# Swaps in an antibody Fv against an AlpA family phage regulatory protein

Target, the AlpA family phage regulatory protein of Alkanindiges illinoisensis (residues unprefixed): MQHNTLPSGANIRFMRLPEVLARYPVSRSSWWRGIKAGQYPKPYKLSANVTAWLESDIESFLQSLANQQGAGHE

Starting Fv (H: heavy, L: light, each numbered sequentially): VH: EVQLVESGGGLVQPGGSLRLSCAASGFSIYYYAIHWVRQAPGKGLEWVGAIYPYYGITNYADSVKGRFTISADTSKNTAYLQMNSLRAEDTAVYYCARNIGTSPGRPLAYWGQGTLVTVSS VL: DIQMTQSPSSLSASVGDRVTITCRASQVIDDDLAWYQQKPGKAPKLLIYAADLLQSGVPSRFSGSGSGTDFTLTISSLQPEDFATYYCQQYDEFPFTFGQGTKVEIK

Predicted structure:
Amino acid sequence: MQHNTLPSGANIRFMRLPEVLARYPVSRSSWWRGIKAGQYPKPYKLSANVTAWLESDIESFLQSLANQQGAGHE
Amino acid sequence: EVQLVESGGGLVQPGGSLRLSCAASGFSIYYYAIHWVRQAPGKGLEWVGAIYPYYGITNYADSVKGRFTISADTSKNTAYLQMNSLRAEDTAVYYCARNIGTSPGRPLAYWGQGTLVTVSS
Amino acid sequence: DIQMTQSPSSLSASVGDRVTITCRASQVIDDDLAWYQQKPGKAPKLLIYAADLLQSGVPSRFSGSGSGTDFTLTISSLQPEDFATYYCQQYDEFPFTFGQGTKVEIK
């Protein structure tokens, strides 16, 4: 069995960069630097010219930040 | 601070079973991948598998597929490695590790101290 | 599965030497490449990730380079505490795979 990075049975929706930045408002350059540094979710290449993020990856990232603020200060 | 502590290692006979625990603190395992990596005595590192609790998915190396199961109990902030049908070649120090960031497919920045599993008659 | 081949398997060097370890992937992995240091009896420690990014707390004498299939870890001036085994690891796709390791001995 090969590895599987897509969630099974979950809502599968892709978001393009403008939608991602609407949810997490950093500059485009900061977003790409964070991806390389492992801070932000990696995109998928849906085609040669289409880059998108799995919505569940973005939601997990955003929810983890909210949890980290509540838990990381204890 | 992020901490991972493995436990449950020991001596077991071939064909036996053993469950390892990976207790996490300083973060919620729900949002992060927890990986298991093993190292046979005097040998290199071998990735065993991972669980992604948010997504409800697991991945396994071919060498353990069908024999090992990774699970997580978010309420205890603990991941588990259930090892069945153990073989001599499963003898190793087992580490749990967390990725550097919040999403899948990232390198392993945080490691536990490891727990030794010995499979011997 | 992506095979990771390290070279050399072991080396001996003097304090102050420049040490270079190479890692080759059996297919393109872009920059999804990490380097780990492991000392006897200890867990691996992440040194470099994304091929060339230095992990926090890692001395600047460590550097990484490469992309695609060919990657290099360099220690610019070997110190006594750098006696360890070094592993490369791809994280481009599952299963994650490690190189076989390079043992660095200091004379």

All structures and binding outcomes here are computed predictions, not measurements.

## H:G105N/H:R106Y/L:D92Y

H:Gly105 and H:Arg106 sit in CDR-H3, and L:Asp92 in CDR-L3. The starting Fv has no reliable pose from which to read their contacts. The mutant is predicted to bind better and becomes the parent sequence.

H:Tyr106 hydrogen-bonds to the backbone of Ile35 and Tyr40 and lies against Gly38, Tyr40 and Lys42. H:Asn105 touches His3 and Lys42, bonding to the latter through its own backbone, while L:Tyr92 grazes His3. The CDR-H3 pair may anchor the loop, but this mutant cannot separate the swaps.

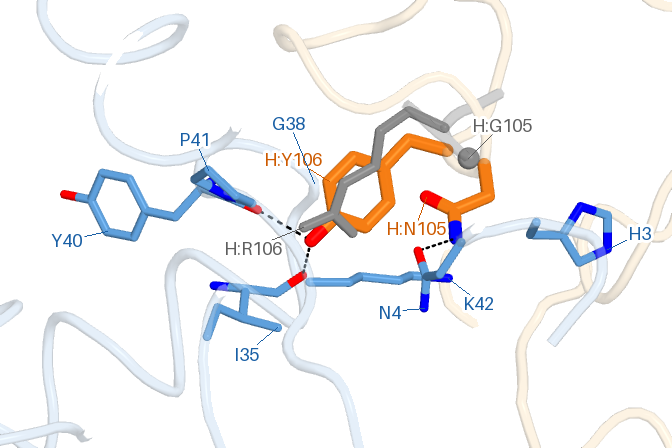
H:R106Y and H:G105N (old side chains gray, new orange) with target His3, Ile35, Gly38, Tyr40 and Lys42 (blue). The close-ups each come from a single predicted structure, whose polar contacts are dashed; the text follows the consensus of the predictions, so the two can differ.

## H:Y32F/H:Y54H/L:F94K

H:Tyr32 in CDR-H1 brushes Ser64, H:Tyr54 in CDR-H2 rests against Ser56 and Ser60, and L:Phe94 in CDR-L3 has no consistent partner. Predicted binding is worse, and the mutant is dropped.

No dependable pose remains. A smaller ring may cover the serines less well, though either other swap could be responsible.

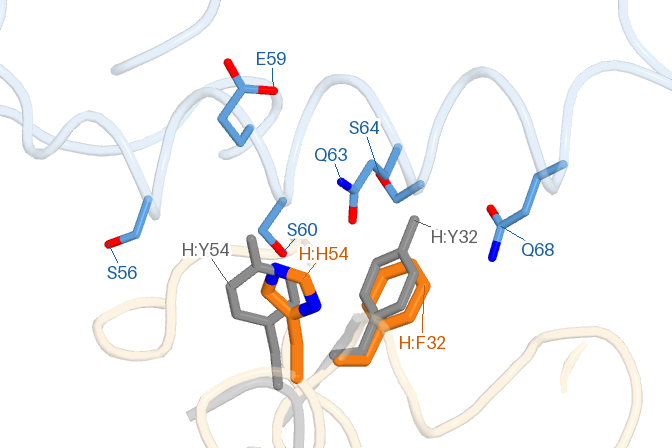
H:Y54H and H:Y32F with target Ser56, Ser60 and Ser64.

## H:I100T

H:Ile100 in CDR-H3 lies against Gly38. With threonine here, the Fv is predicted to bind far better, and the swap joins the parent sequence.

H:Thr100 keeps the contact and adds a hydrogen bond to the Gly38 backbone. Threonine is branched like isoleucine, but its hydroxyl can satisfy an exposed peptide group, which likely explains the gain. Elsewhere, H:Tyr55 gains a hydrogen bond to Ser56 and loses packing with Asp57, and H:Asn105 leaves His3.

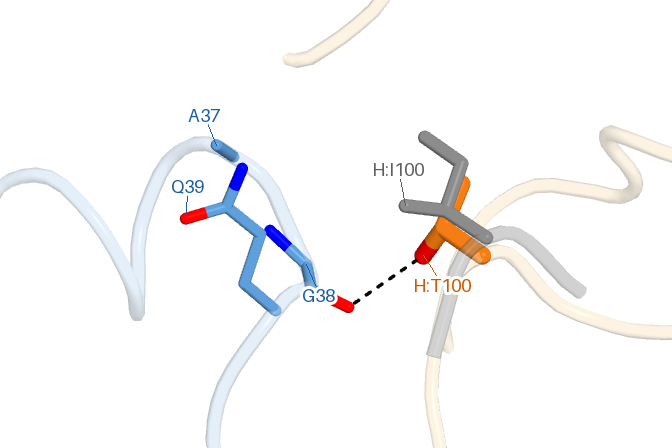
H:I100T with target Ala37, Gly38 and Gln39.

## H:Y31T

H:Tyr31 in CDR-H1 stretches along a target helix, across Ser60, Gln63, Ser64 and Asn67. The mutant is predicted to bind worse, so tyrosine stays.

Threonine no longer reaches Asn67. Neighboring tyrosines adjust, with H:Tyr52 bonding to Ser60 and H:Tyr55 losing its Ser56 bond. The large ring probably matters because it covers more of the helix.

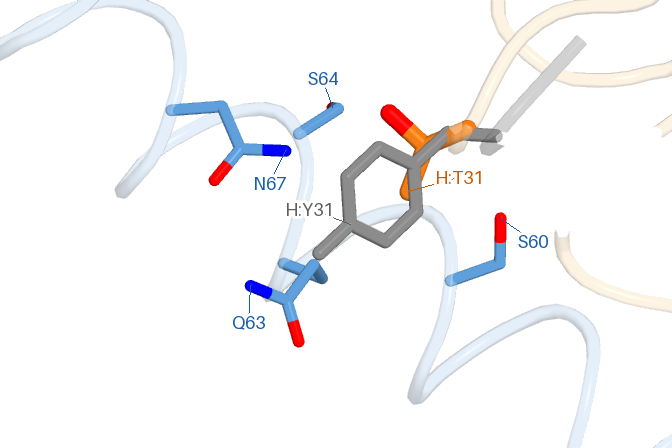
H:Y31T with target Ser60, Gln63, Ser64 and Asn67.

## L:E93D

L:Glu93 in CDR-L3 makes no lasting contact with the target. Shortening it to aspartate gives worse predicted binding, and the parent sequence stands.

L:Asp93 skims Asn4, and the H:Tyr55 bond to Ser56 disappears. With the charge unchanged, these contacts offer no clear explanation.

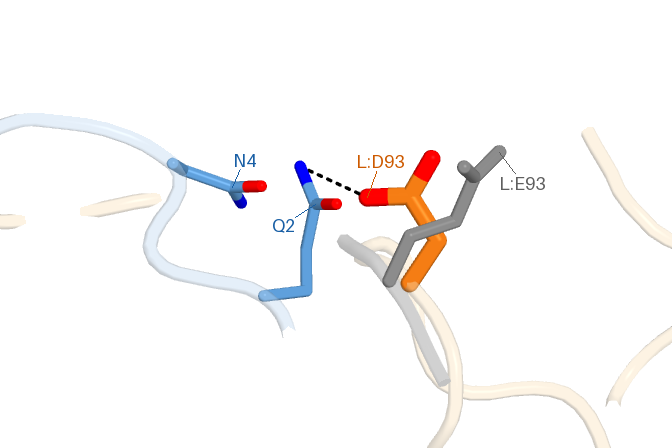
L:E93D with target Gln2 and Asn4.

## H:Y52N

H:Tyr52 in CDR-H2 touches Ser60 only lightly. This mutant is predicted to bind far worse and is discarded.

The complex loses its defined pose. The ring may brace the neighboring tyrosines or hold the loop's shape, which a small amide could not do. A light contact need not mean a dispensable residue.

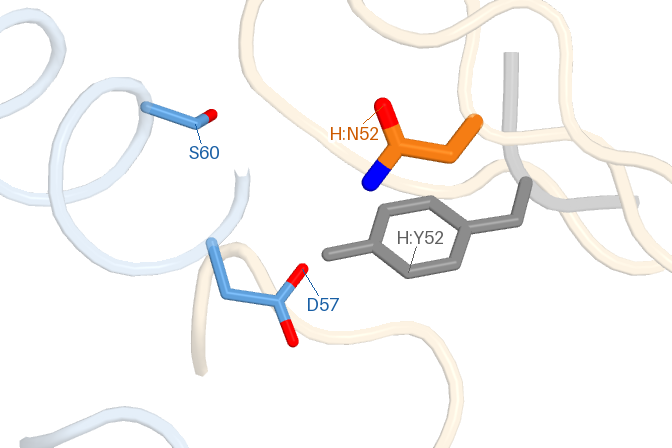
H:Y52N with target Asp57 and Ser60.

## L:L53F

L:Leu53 in CDR-L2 leans on Lys36. The mutant is predicted to bind about as well as the parent sequence, which keeps leucine.

Phenylalanine meets the same lysine. Either hydrophobic side chain seems able to cover its aliphatic stem.

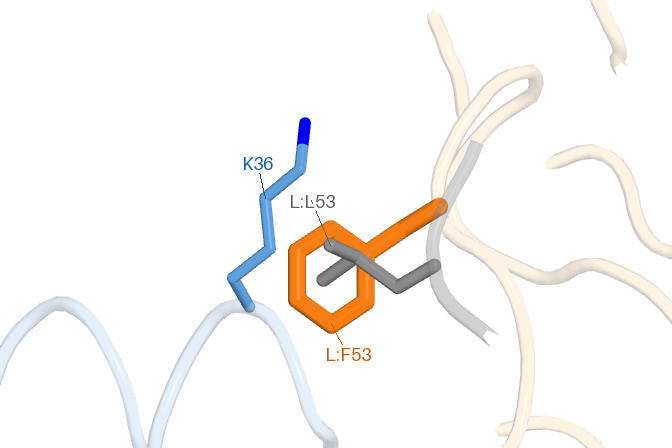
L:L53F with target Lys36.

## L:Y49V

L:Tyr49, a framework residue beside CDR-L2, contacts Lys36 and Ala37. The Fv is predicted to bind far better with valine, making this the new parent sequence.

L:Val49 touches only Ala37, which L:Leu53 now also reaches. The tyrosine may have crowded this end of the target helix, whereas a compact hydrophobic group lets it settle closer.

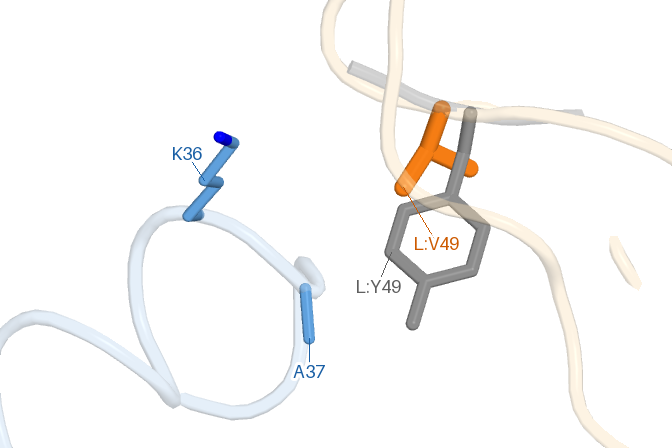
L:Y49V with target Lys36 and Ala37.

## H:I57L/H:N105L/L:D31E

H:Ile57 in CDR-H2 touches Thr5. H:Asn105 contacts His3 and Lys42, with a backbone bond to the lysine, and L:Asp31 in CDR-L1 has no regular partner. Predicted binding is essentially unchanged, and the swaps are not kept.

H:Leu57 and L:Glu31 make no persistent contacts, and H:Tyr55 loses Ser56 and its bond to the Asp57 backbone. H:Leu105 gives up the packing but retains the backbone bond, suggesting that the main chain matters most at this position.

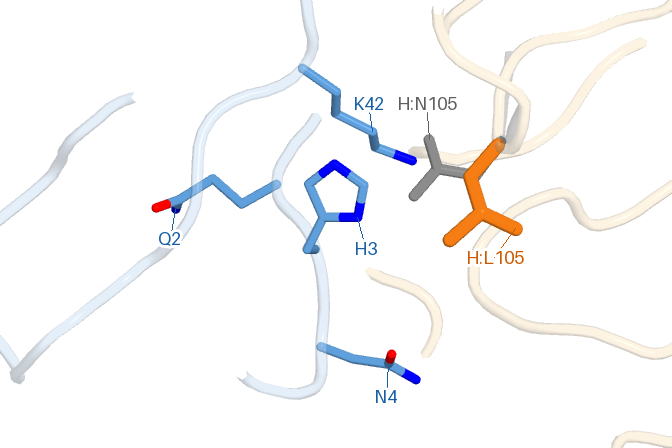
H:N105L with target His3 and Lys42.

## H:Y32N/H:G101H/L:F94Y

H:Tyr32 grazes Ser64, H:Gly101 in CDR-H3 bonds backbone to backbone with Gly38, and L:Phe94 now brushes Asn4. Together the swaps are predicted to bind far worse, and none is retained.

H:Asn32 still grazes Ser64, while L:Tyr94 loses touch with the target. H:His101 meets Gln39 and Phe61 but forfeits the Gly38 bond. The bonds from H:Ser103 to the Lys42 backbone and H:Tyr55 to Ser56 also vanish. A side chain at H:101 plausibly displaces the loop, although that swap is not tested alone.

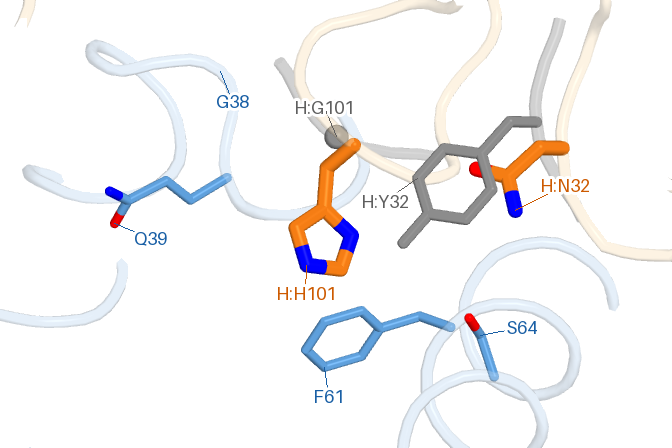
H:G101H and H:Y32N with target Gly38, Gln39, Phe61 and Ser64.

## H:Y32R/H:N105S/H:Y106R

H:Tyr32 sits at the edge of Ser64, H:Asn105 engages His3 and Lys42, and H:Tyr106 spans Gly38, Tyr40 and Lys42 while bonding to the Ile35 and Tyr40 backbone. The mutant is predicted to bind far worse, leaving the parent sequence in place.

No credible pose emerges. Arginine near Lys42 could be repelled, but the cause cannot be assigned to one swap.

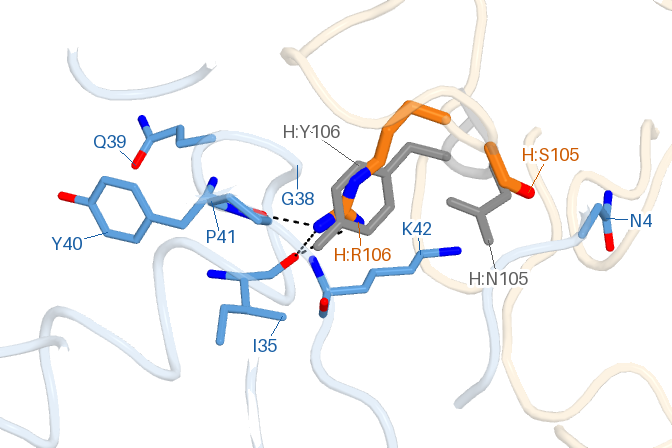
H:Y106R and H:N105S with target Ile35, Gly38, Tyr40 and Lys42.

## H:I57M/H:T100W/L:D32E

H:Ile57 touches Thr5, H:Thr100 bonds to the Gly38 backbone, and L:Asp32 in CDR-L1 forms a salt bridge with Lys42. The combination is predicted to bind worse and is set aside.

H:Met57 shifts to Pro7, and L:Glu32 preserves the salt bridge. H:Trp100 lies against Gln39 without threonine's hydrogen bond, and H:Gly101 and H:Ser103 lose their bonds to the target backbone. Although H:Tyr106 gains contact with Ile35, the bulky indole may be prying the loop away.

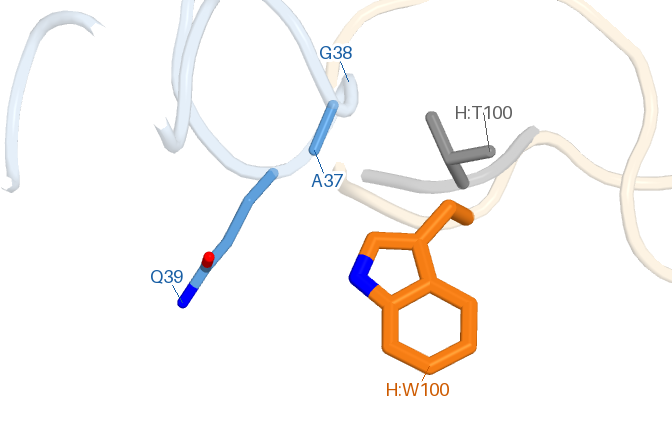
H:T100W with target Ala37, Gly38 and Gln39.

## H:N59S

H:Asn59 in CDR-H2 makes glancing contact with Thr5. Serine is predicted to bind about equally well and is not carried forward.

H:Ser59 touches Met1 and bonds to its backbone, while H:Tyr55 loses its Ser56 bond. These changes may cancel, or a bond to a presumably mobile terminus may be worth little.

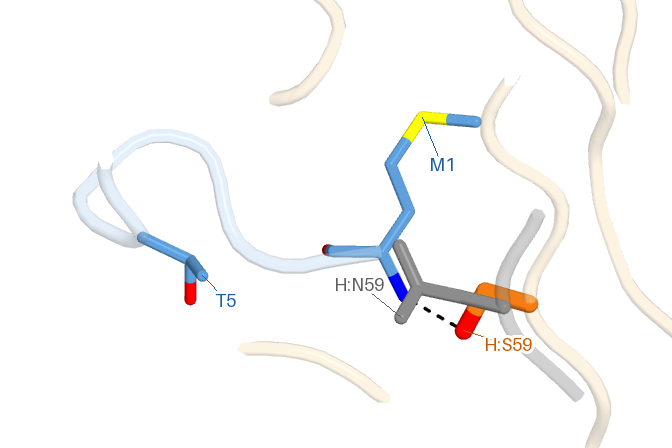
H:N59S with target Met1 and Thr5.

## L:Y91W

L:Tyr91 in CDR-L3 just reaches Lys42. Tryptophan is predicted to bind worse, so the parent sequence is unchanged.

The larger ring still only skims Lys42, while H:Tyr31 loses Ser60 and H:Tyr55 loses Ser56. Extra bulk near the junction of the two chains may shift the heavy-chain loops.

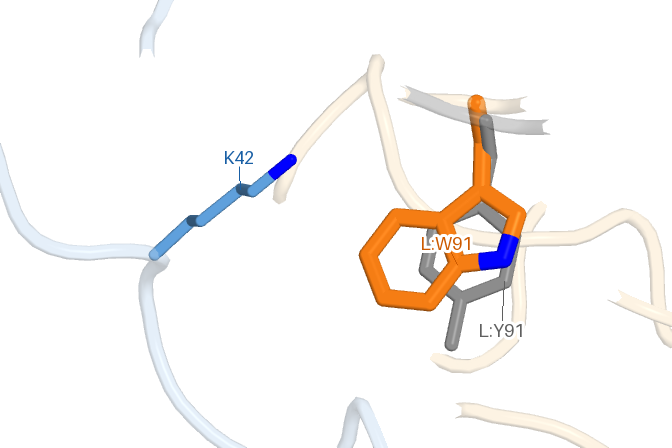
L:Y91W with target Lys42.

## H:Y106R

H:Tyr106 covers Gly38, Tyr40 and Lys42 and bonds to the Ile35 and Tyr40 backbone. Restoring the starting arginine alone gives worse predicted binding, and tyrosine stays.

H:Arg106 keeps the backbone bonds but loses packing with Tyr40 and brings positive charge close to Lys42. A neutral ring probably suits this site on both grounds. The pose survives, so this swap alone does not explain its loss with H:Y32R/H:N105S/H:Y106R.

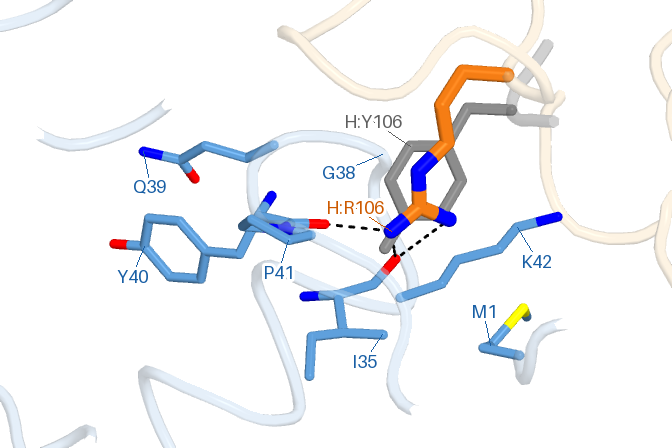
H:Y106R with target Ile35, Gly38, Tyr40 and Lys42.

## The resulting Fv

The best design carries H:I100T/H:G105N/H:R106Y/L:Y49V/L:D92Y. It has a confidently modelled interface and is predicted to bind far better than the start.

Final Fv: VH: EVQLVESGGGLVQPGGSLRLSCAASGFSIYYYAIHWVRQAPGKGLEWVGAIYPYYGITNYADSVKGRFTISADTSKNTAYLQMNSLRAEDTAVYYCARNTGTSPNYPLAYWGQGTLVTVSS VL: DIQMTQSPSSLSASVGDRVTITCRASQVIDDDLAWYQQKPGKAPKLLIVAADLLQSGVPSRFSGSGSGTDFTLTISSLQPEDFATYYCQQYYEFPFTFGQGTKVEIK

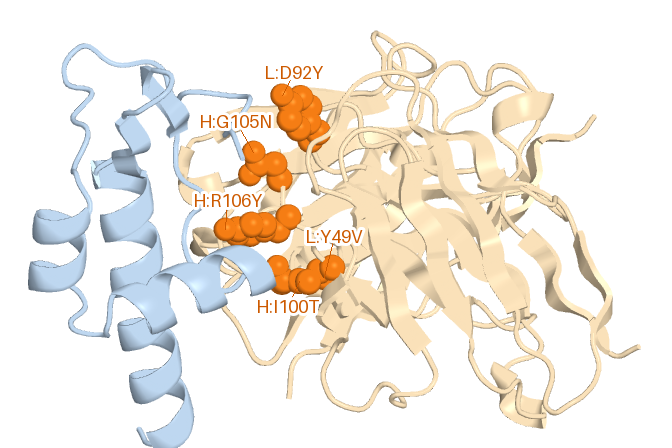
The final complex, with the target pale blue, the Fv pale orange and side chains that differ from the start as orange spheres.

## What this target wants

The predictions favor a CDR-H3 that hydrogen-bonds to the target backbone from Ile35 to Lys42. That means a small hydroxyl-bearing residue at H:100 and a neutral aromatic at H:106, with H:Gly101 and H:Ser103 best left in place. H:105 bonds through its main chain and appears more tolerant.

Along the helix from Ser56 to Asn67, they favor tyrosines, most clearly at H:31 and H:52, with H:Tyr54 and H:Tyr55 completing the patch. On the light chain, a compact hydrophobic residue at L:49 suits Ala37, and either leucine or phenylalanine serves at L:53. In the modelled complex, L:Asp32 and L:Asp52 supply negative charge for Lys42 and Lys36, respectively.

The predictions argue against positive charge beside Lys42, shrinking H:Tyr31 or H:Tyr52, shortening L:Glu93, and large rings at L:49 or tryptophan at L:91. Less certainly, they also disfavor bulk at H:100 and H:101.